# Mutating a Minibinder Against a PadR Family Regulator

The target was a PadR family transcriptional regulator from Bacillaceae.

Target sequence: MENSNDKFVNQLKKGLFELCILLILKKKDTYGYEINKRLNDLPLFGVSEGAIYPVLKRLVSYDYVNTYWVENEVGPARKYYSITKLGESLIDERMETFQLLFHSVSILKKECES

Starting minibinder sequence: DEDEEEKEKLKAMAEDLLNELIEAIKEGDYEEAAQALKQLIRIIRQDPELAEEVGERLARFFAEQ

Computed backbone of the complex, before any changes:
């Protein structure tokens, strides 16, 4: 069952989902399963196992992320994702926007405290 | 146990490749789909139980289209 706070959280994280994925990839290149695992370790960002793959495809289509296949010595290849310079610029833009939004809300809240 | 850890790694890898396959099909990227399928088959050819699980998920995906 979804309550009113869960709905609020879901609305907020829709706008931040791509940002979190880009931040994970800025730290190191990795594959979809590992990205999903990392998101599920974060507070509030849990997702179903397949939910991130459409988002990853979208990031690739806009050139924020590249892909390459990595061969194991004796095992099957995996598809790795890598952030581009354009993707890094998107992180900076989205972080600044998020901070300005938080600041705006904080101004209004402080007006209630005088 | 090393055997249990290895089975879990292979299962996780198959899950990743299956999701890549399904998403590539949905996007009409059949070159990527073929690559994901090729790698997935390398895992499941040697594991009949995992092959059955993968087959069931693919059947469900296609029934939902």
């Amino acid at each position: 069952m979804e309550n009113s706070n869960d709905k609020f959280v879901n609305q907020l994280k829709k706008g931040l989902f791509e940002l979190c994925i880009l931040l994970i990839l800025k730290k190191k290149d990795t594959y979809g399963y590992e990205i999903n695992k990392r998101l599920n370790d974060l507070p509030l960002f849990g997702v179903s196992e397949g939910a991130i793959y459409p988002v990853l495809k979208r990031l690739v289509s806009y050139d924020y992320v590249n892909t390459y296949w990595v061969e194991n010595e004796v095992g099957p290849a995996r598809k790795y994702y890598s952030i581009t310079k354009l993707g890094e610029s998107l992180i900076d833009e989205r972080m600044e926007t998020f901070q300005l939004l938080f600041h705006s809300v904080s101004i209004l809240k402080k007006e209630c405290e005088s | 146990d090393e055997d249990e850890e290895e089975k879990e790694k292979l299962k996780a890898m198959a899950e990743d490749l299956l999701n890549e396959l399904i998403e590539a099909i949905k996007e009409g990227d059949y070159e990527e789909a073929a690559q994901a399928l090729k790698q997935l088959i390398r895992i499941i050819r040697q594991d009949p139980e995992l092959a059955e699980e993968v087959g069931e998920r693919l059947a469900r995906f296609f029934a939902e289209q």

All structures, and all effects of mutations on binding, were computed rather than measured.

## Step 1: Q39V

Gln39, in the binder's second helix, lay against target Pro76 and Ala77 and hydrogen-bonded to the Ala77 backbone. Q39V was predicted to impair binding and was dropped. Valine still touched both residues, but its side chain could not form the bond, and binder Arg42 lost its own bond to the target's Gly75 backbone. These polar links probably helped secure the target loop.

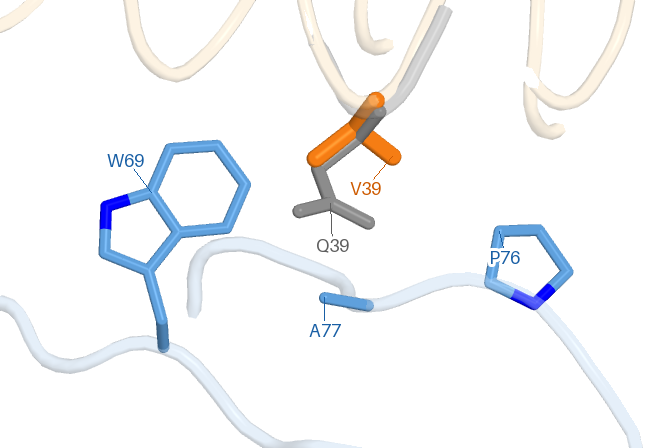
Q39V beside target Trp69, Pro76 and Ala77, with the old side chain gray, the new one orange and target residues blue. Dashes in these pictures mark polar contacts in a single prediction; some don't hold up in repeat predictions, and the text doesn't count them.

## Step 2: E20Q and Q39M

E20Q neutralized a first-helix glutamate that touched target Tyr53, formed salt bridges with Lys57 and Lys79, and hydrogen-bonded to Tyr81. Q39M replaced the glutamine bonded to target Ala77. The pair scored far below the parent sequence, which was kept. No reliable binding arrangement emerged, so the loss could not be traced to particular contacts.

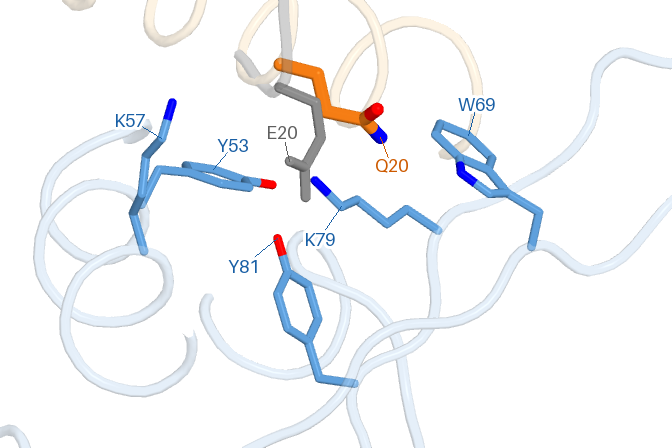
E20Q among target Tyr53, Lys57, Trp69, Lys79 and Tyr81.

## Step 3: E20I

E20I put a branched hydrocarbon in place of the same glutamate, the partner of target Lys57, Lys79 and Tyr81. Predicted binding was improved, and the variant became the parent sequence. Ile20 gave up the polar bonds but rested against target Tyr53 and Lys79, while binder Asp16 gained a salt bridge to target Arg78. An aromatic ring and a lysine's methylene chain offer nonpolar surface, which isoleucine may have covered without the cost of stripping water from a charge.

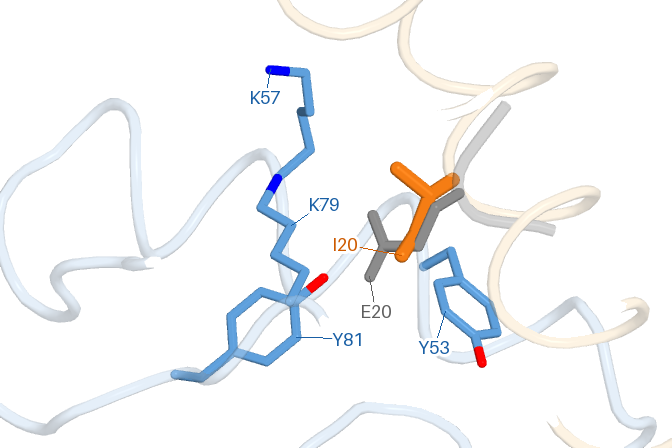
E20I with target Tyr53, Lys57, Lys79 and Tyr81.

## Step 4: Q46V

Binder Gln46, in the second helix, only grazed target Val74, Gly75 and Pro76. Q46V was predicted to be neutral and was not adopted. Valine made no lasting contact with the target, suggesting that this peripheral position contributed little.

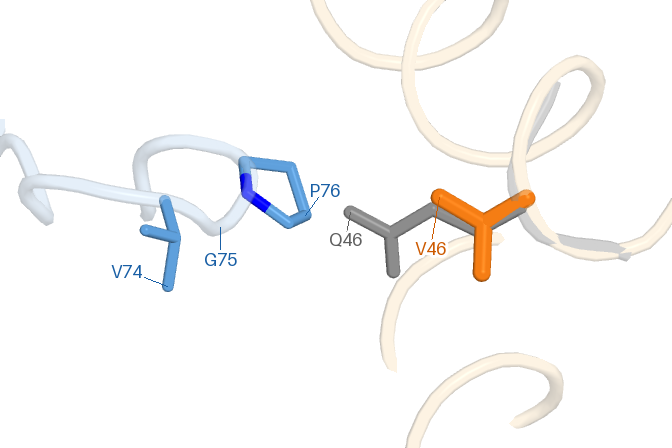
Q46V near target Val74, Gly75 and Pro76.

## Step 5: A12N and Q35M

A12N changed a first-helix alanine touching target Tyr33, and Q35M a second-helix glutamine touching target Trp69. Together they were predicted to be beneficial, and both were carried forward. Asn12 added a hydrogen bond to Tyr33, while Met35 kept the Trp69 contact with a flexible, nonpolar side chain suited to an indole ring. Either or both could have supplied the gain.

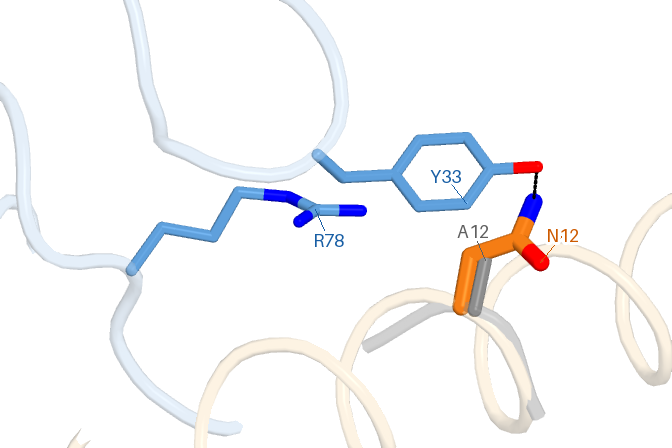
A12N beside target Tyr33 and Arg78.

## Step 6: Q39V and R42W

Q39V and R42W replaced second-helix residues that hydrogen-bonded to the target backbone at Ala77 and Gly75, respectively. Predicted binding was reduced, and neither mutation was kept. Val39 touched target Pro76, and Trp42 lay over Gly75 and Pro76, but both bonds were gone. Nonpolar contact apparently did not compensate, although tryptophan's own effect was not isolated.

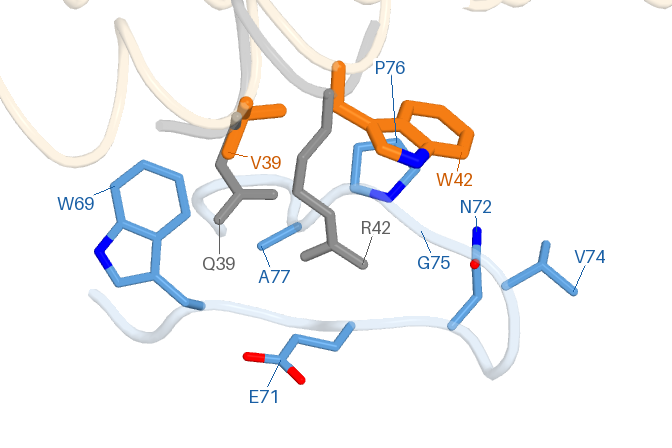
R42W and Q39V with target Trp69, Glu71, Gly75, Pro76 and Ala77.

## Step 7: M13Q and D16E

In the first helix, M13Q altered a methionine lying against target Pro76 and Arg78. D16E lengthened an aspartate that hydrogen-bonded to target Tyr53 and the Tyr33 backbone and paired with Arg78. The combination was predicted to be deleterious and was discarded. Gln13 kept its neighbors. Glu16 kept the salt bridge but traded its hydrogen bonds for one to the target's Gly32 backbone. The extra methylene may have misplaced the carboxylate, or glutamine may have fitted less well than methionine.

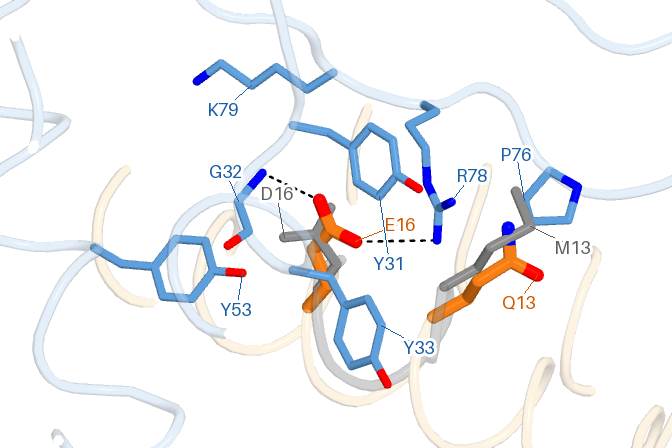
D16E and M13Q among target Gly32, Tyr33, Tyr53, Pro76 and Arg78.

## Step 8: A24L

A24L enlarged a first-helix alanine that just brushed target Lys57. The variant scored below the parent sequence and was set aside. Leu24 made only glancing contact with target Lys79. Binder Glu32 and Ala36 gained contacts with target Trp69, while Glu32 lost its close packing against Lys79. The added bulk perhaps disturbed its neighbors without finding useful surface.

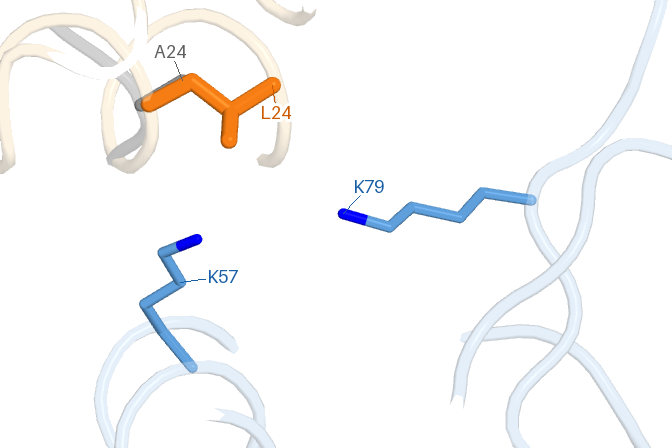
A24L near target Lys57 and Lys79.

## Step 9: E15Y and D16Y

E15Y and D16Y exchanged adjacent first-helix acids for tyrosines. Glu15 had sat near the like-charged target Glu49, while Asp16 had bonded to target Tyr33, Tyr53 and Arg78. Predicted binding was sharply reduced, and the pair was rejected. The binder could not be placed with confidence. Loss of the aspartate's bonds was a plausible cause, but neither mutation was tested alone.

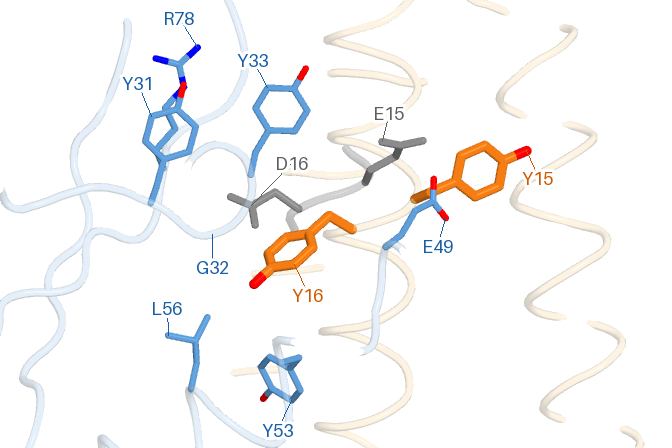
D16Y and E15Y with target Tyr33, Glu49, Tyr53 and Arg78.

## Step 10: N19Q and I43F

N19Q extended a first-helix asparagine touching target Tyr53, and I43F enlarged a second-helix isoleucine touching target Pro76. The pair was predicted to be highly damaging and was not retained. Both contacts survived, Gln19 also reached target Gly50, and others appeared elsewhere, although binder Arg42 left Pro76. These changes did not explain so large a loss.

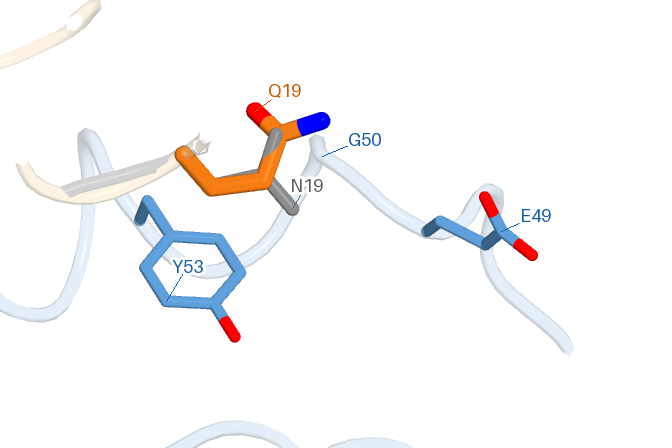
N19Q beside target Glu49, Gly50 and Tyr53.

## Step 11: M13Q and Q46A

M13Q replaced the methionine against target Pro76 and Arg78, while Q46A shortened the glutamine skimming the same loop. The variant was predicted to impair binding, so the parent sequence stood. Gln13 retained only Arg78, and Ala46 had no persistent partner. Since position 46 had tolerated valine, losing methionine's nonpolar surface was the likelier cause, though this was not isolated.

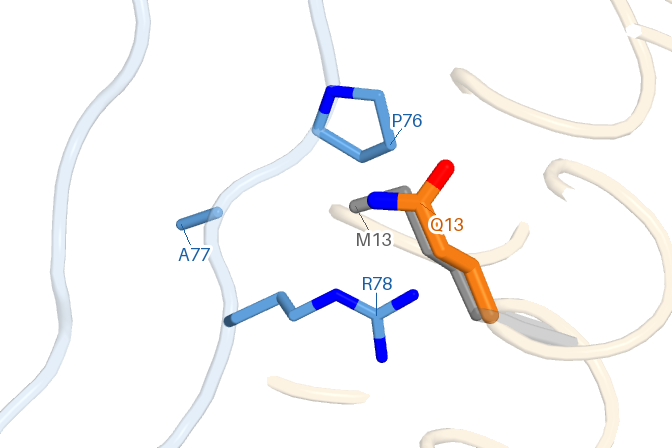
M13Q with target Pro76, Ala77 and Arg78.

## Step 12: I20N and E27L

I20N and E27L changed first-helix residues, Ile20 against target Tyr53 and Lys79, and Glu27 against target Lys57. The variant scored far below the parent sequence and was dropped. Leu27 still met Lys57. Asn20 kept Lys79 and hydrogen-bonded to target Tyr81, but both it and binder Asp16 lost their packing against Tyr53. This fitted a preference for nonpolar contact at position 20, though Leu27 may also have contributed.

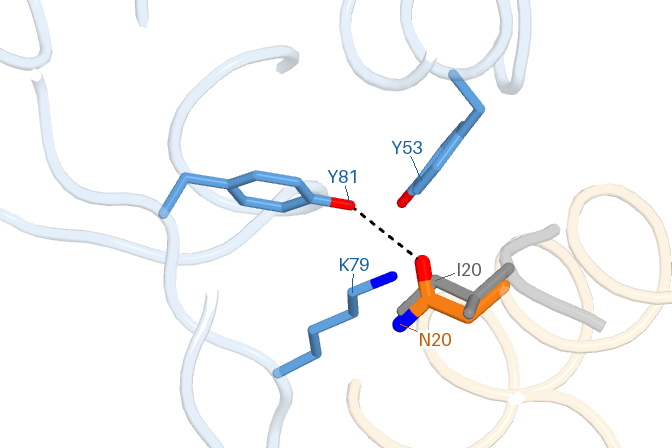
I20N among target Tyr53, Lys79 and Tyr81.

## Step 13: D16T and E32S

D16T removed the carboxylate bonded to target Tyr33, Tyr53 and Arg78, and E32S removed a second-helix carboxylate paired with target Lys57 and Lys79. The mutations were predicted to be strongly deleterious, and neither was kept. No dependable complex was obtained, possibly because acidic partners for the target's basic residues had vanished from both helices at once.

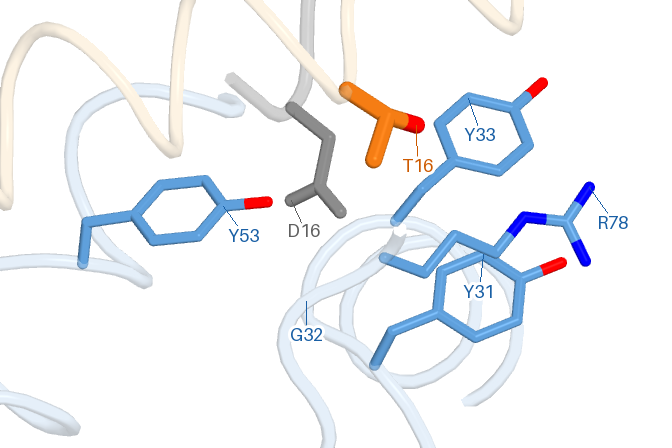
D16T with target Tyr31, Gly32, Tyr33, Tyr53 and Arg78.

## Step 14: E32Y and Q46L

E32Y replaced the glutamate bridging target Lys57 and Lys79, and Q46L the glutamine at the fringe of the target's Pro76 loop. Predicted binding was greatly reduced, and the variant was discarded. The binder adopted a different orientation, with Tyr32 against target Gly32, Tyr33, Ile52 and Tyr53 and hydrogen-bonded to Asn36. Leu46 found no stable contact. The lost salt bridges may have helped set the original orientation.

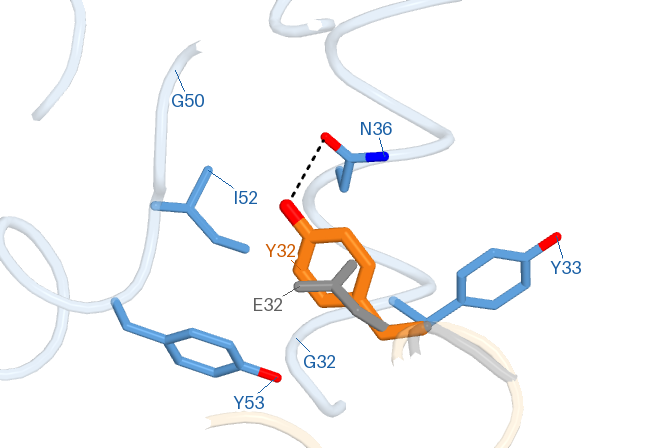
E32Y near target Gly32, Tyr33, Asn36, Ile52 and Tyr53, with the old binder superimposed on the new pose.

## Step 15: E27T and I43A

E27T shortened the first-helix residue touching target Lys57, and I43A the second-helix residue touching target Pro76. The pair was predicted to be advantageous and entered the parent sequence. Both contacts persisted. Binder Leu17, Asp29 and Gln39 newly met target Pro76, Lys57 and Trp69, respectively, while binder Asp16 lost its packing against target Tyr53. Smaller side chains may have eased the fit, but the same new contacts had appeared in step 10 and could not alone explain the gain.

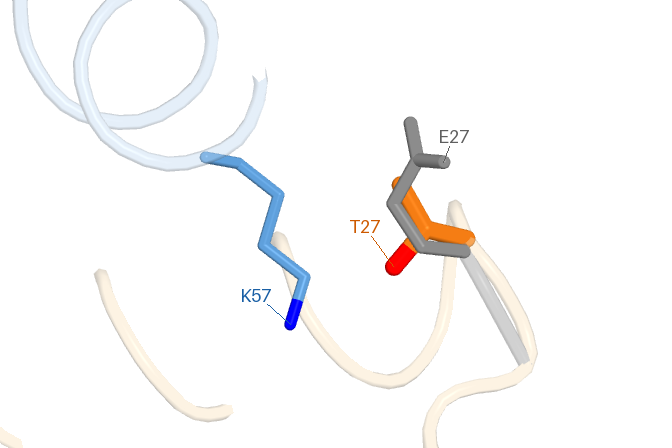
E27T beside target Lys57.

## Step 16: N12Q and N19R

N12Q and N19R lengthened two first-helix asparagines. Asn12 touched target Tyr33 and by now hydrogen-bonded to Arg78, while Asn19 lay against target Tyr53. The variant scored below the parent sequence and was not adopted. Gln12 bonded to Tyr33 and Arg19 formed a salt bridge with target Glu49, but binder positions 12 and 16 both lost their bonds to Arg78. Those losses may have outweighed the new interactions.

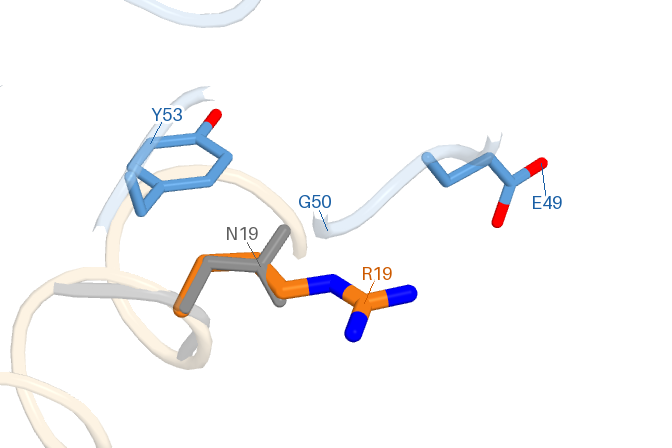
N19R with target Glu49, Gly50 and Tyr53.

## Step 17: I20P and A43R

I20P replaced the isoleucine against target Tyr53 and Lys79, and A43R the alanine against target Pro76. Together they were predicted to impair binding severely and were rejected. The binder's placement was uncertain. Proline could have distorted the first helix, and arginine could have crowded the target loop.

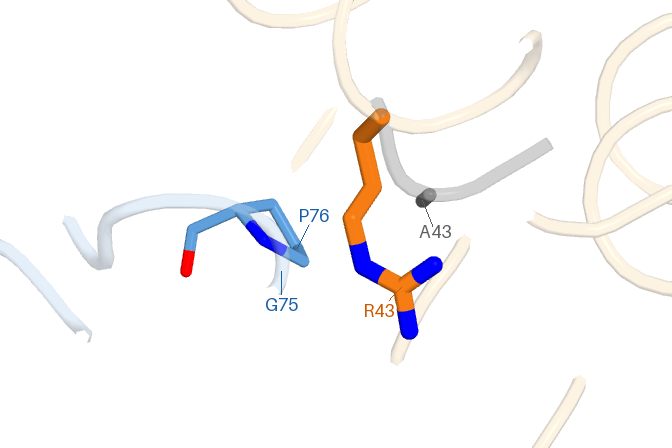
A43R near target Gly75 and Pro76, with the variant superimposed on the earlier design's pose.

## Step 18: Q46V

Q46V was made in the updated parent sequence, where Gln46 rested against target Gly75. Predicted binding was essentially unchanged, and glutamine stayed. Val46 only skimmed target Val74 and Gly75, again suggesting that little depended on this position.

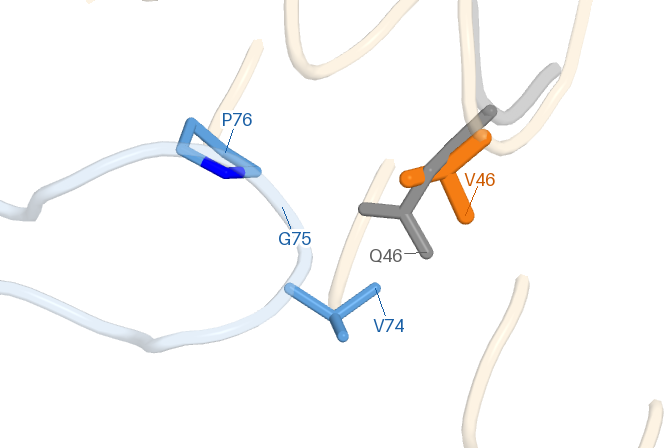
Q46V beside target Val74, Gly75 and Pro76.

## What the target wants from a binder

The best design came from step 15 and carried A12N, E20I, E27T, Q35M and I43A. Its predicted binding was greatly improved over the start, and its interface was modelled with confidence.

Final sequence: DEDEEEKEKLKNMAEDLLNILIEAIKTGDYEEAAMALKQLIRAIRQDPELAEEVGERLARFFAEQ

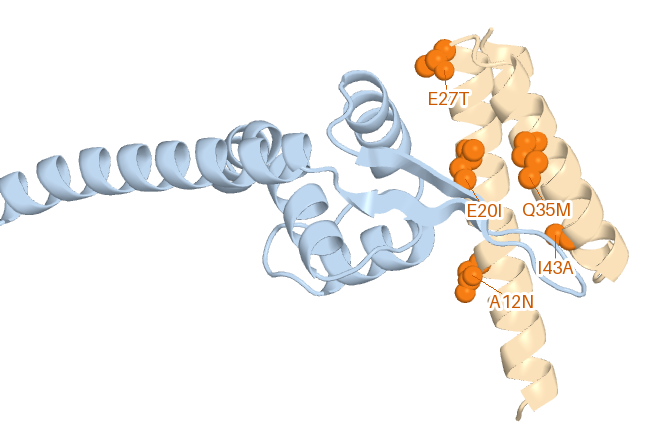
The final complex, with the target pale blue, the binder pale orange and side chains that differ from the start as orange spheres.

On the binder's first helix, the predictions favored a short acid and a nonpolar side chain one turn apart. Asp16 bonded to target Tyr53, Arg78 and the Tyr33 backbone, while Ile20, the only gain isolated to a single mutation, covered target Tyr53 and Lys79. Nearby, binder Asn12 offered a short polar group to target Tyr33 and Arg78, and binder Met13 offered nonpolar surface to target Pro76.

On the second helix, they favored an acid at position 32 facing target Lys79 and a glutamine at 39 bonding to the target's Ala77 backbone. Methionine at 35 against target Trp69, alanine at 43 against target Pro76 and, back on the first helix, threonine at 27 were favored too, though only as members of pairs. Position 46 tolerated valine.

The predictions argued against valine at 39 and leucine at 24. Paired mutations, which left individual blame uncertain, also warned against replacing binder Met13, Asp16 or Glu32, placing an amide or proline at 20, and enlarging positions 19 or 43. Extra contacts alone were no assurance of better predicted binding.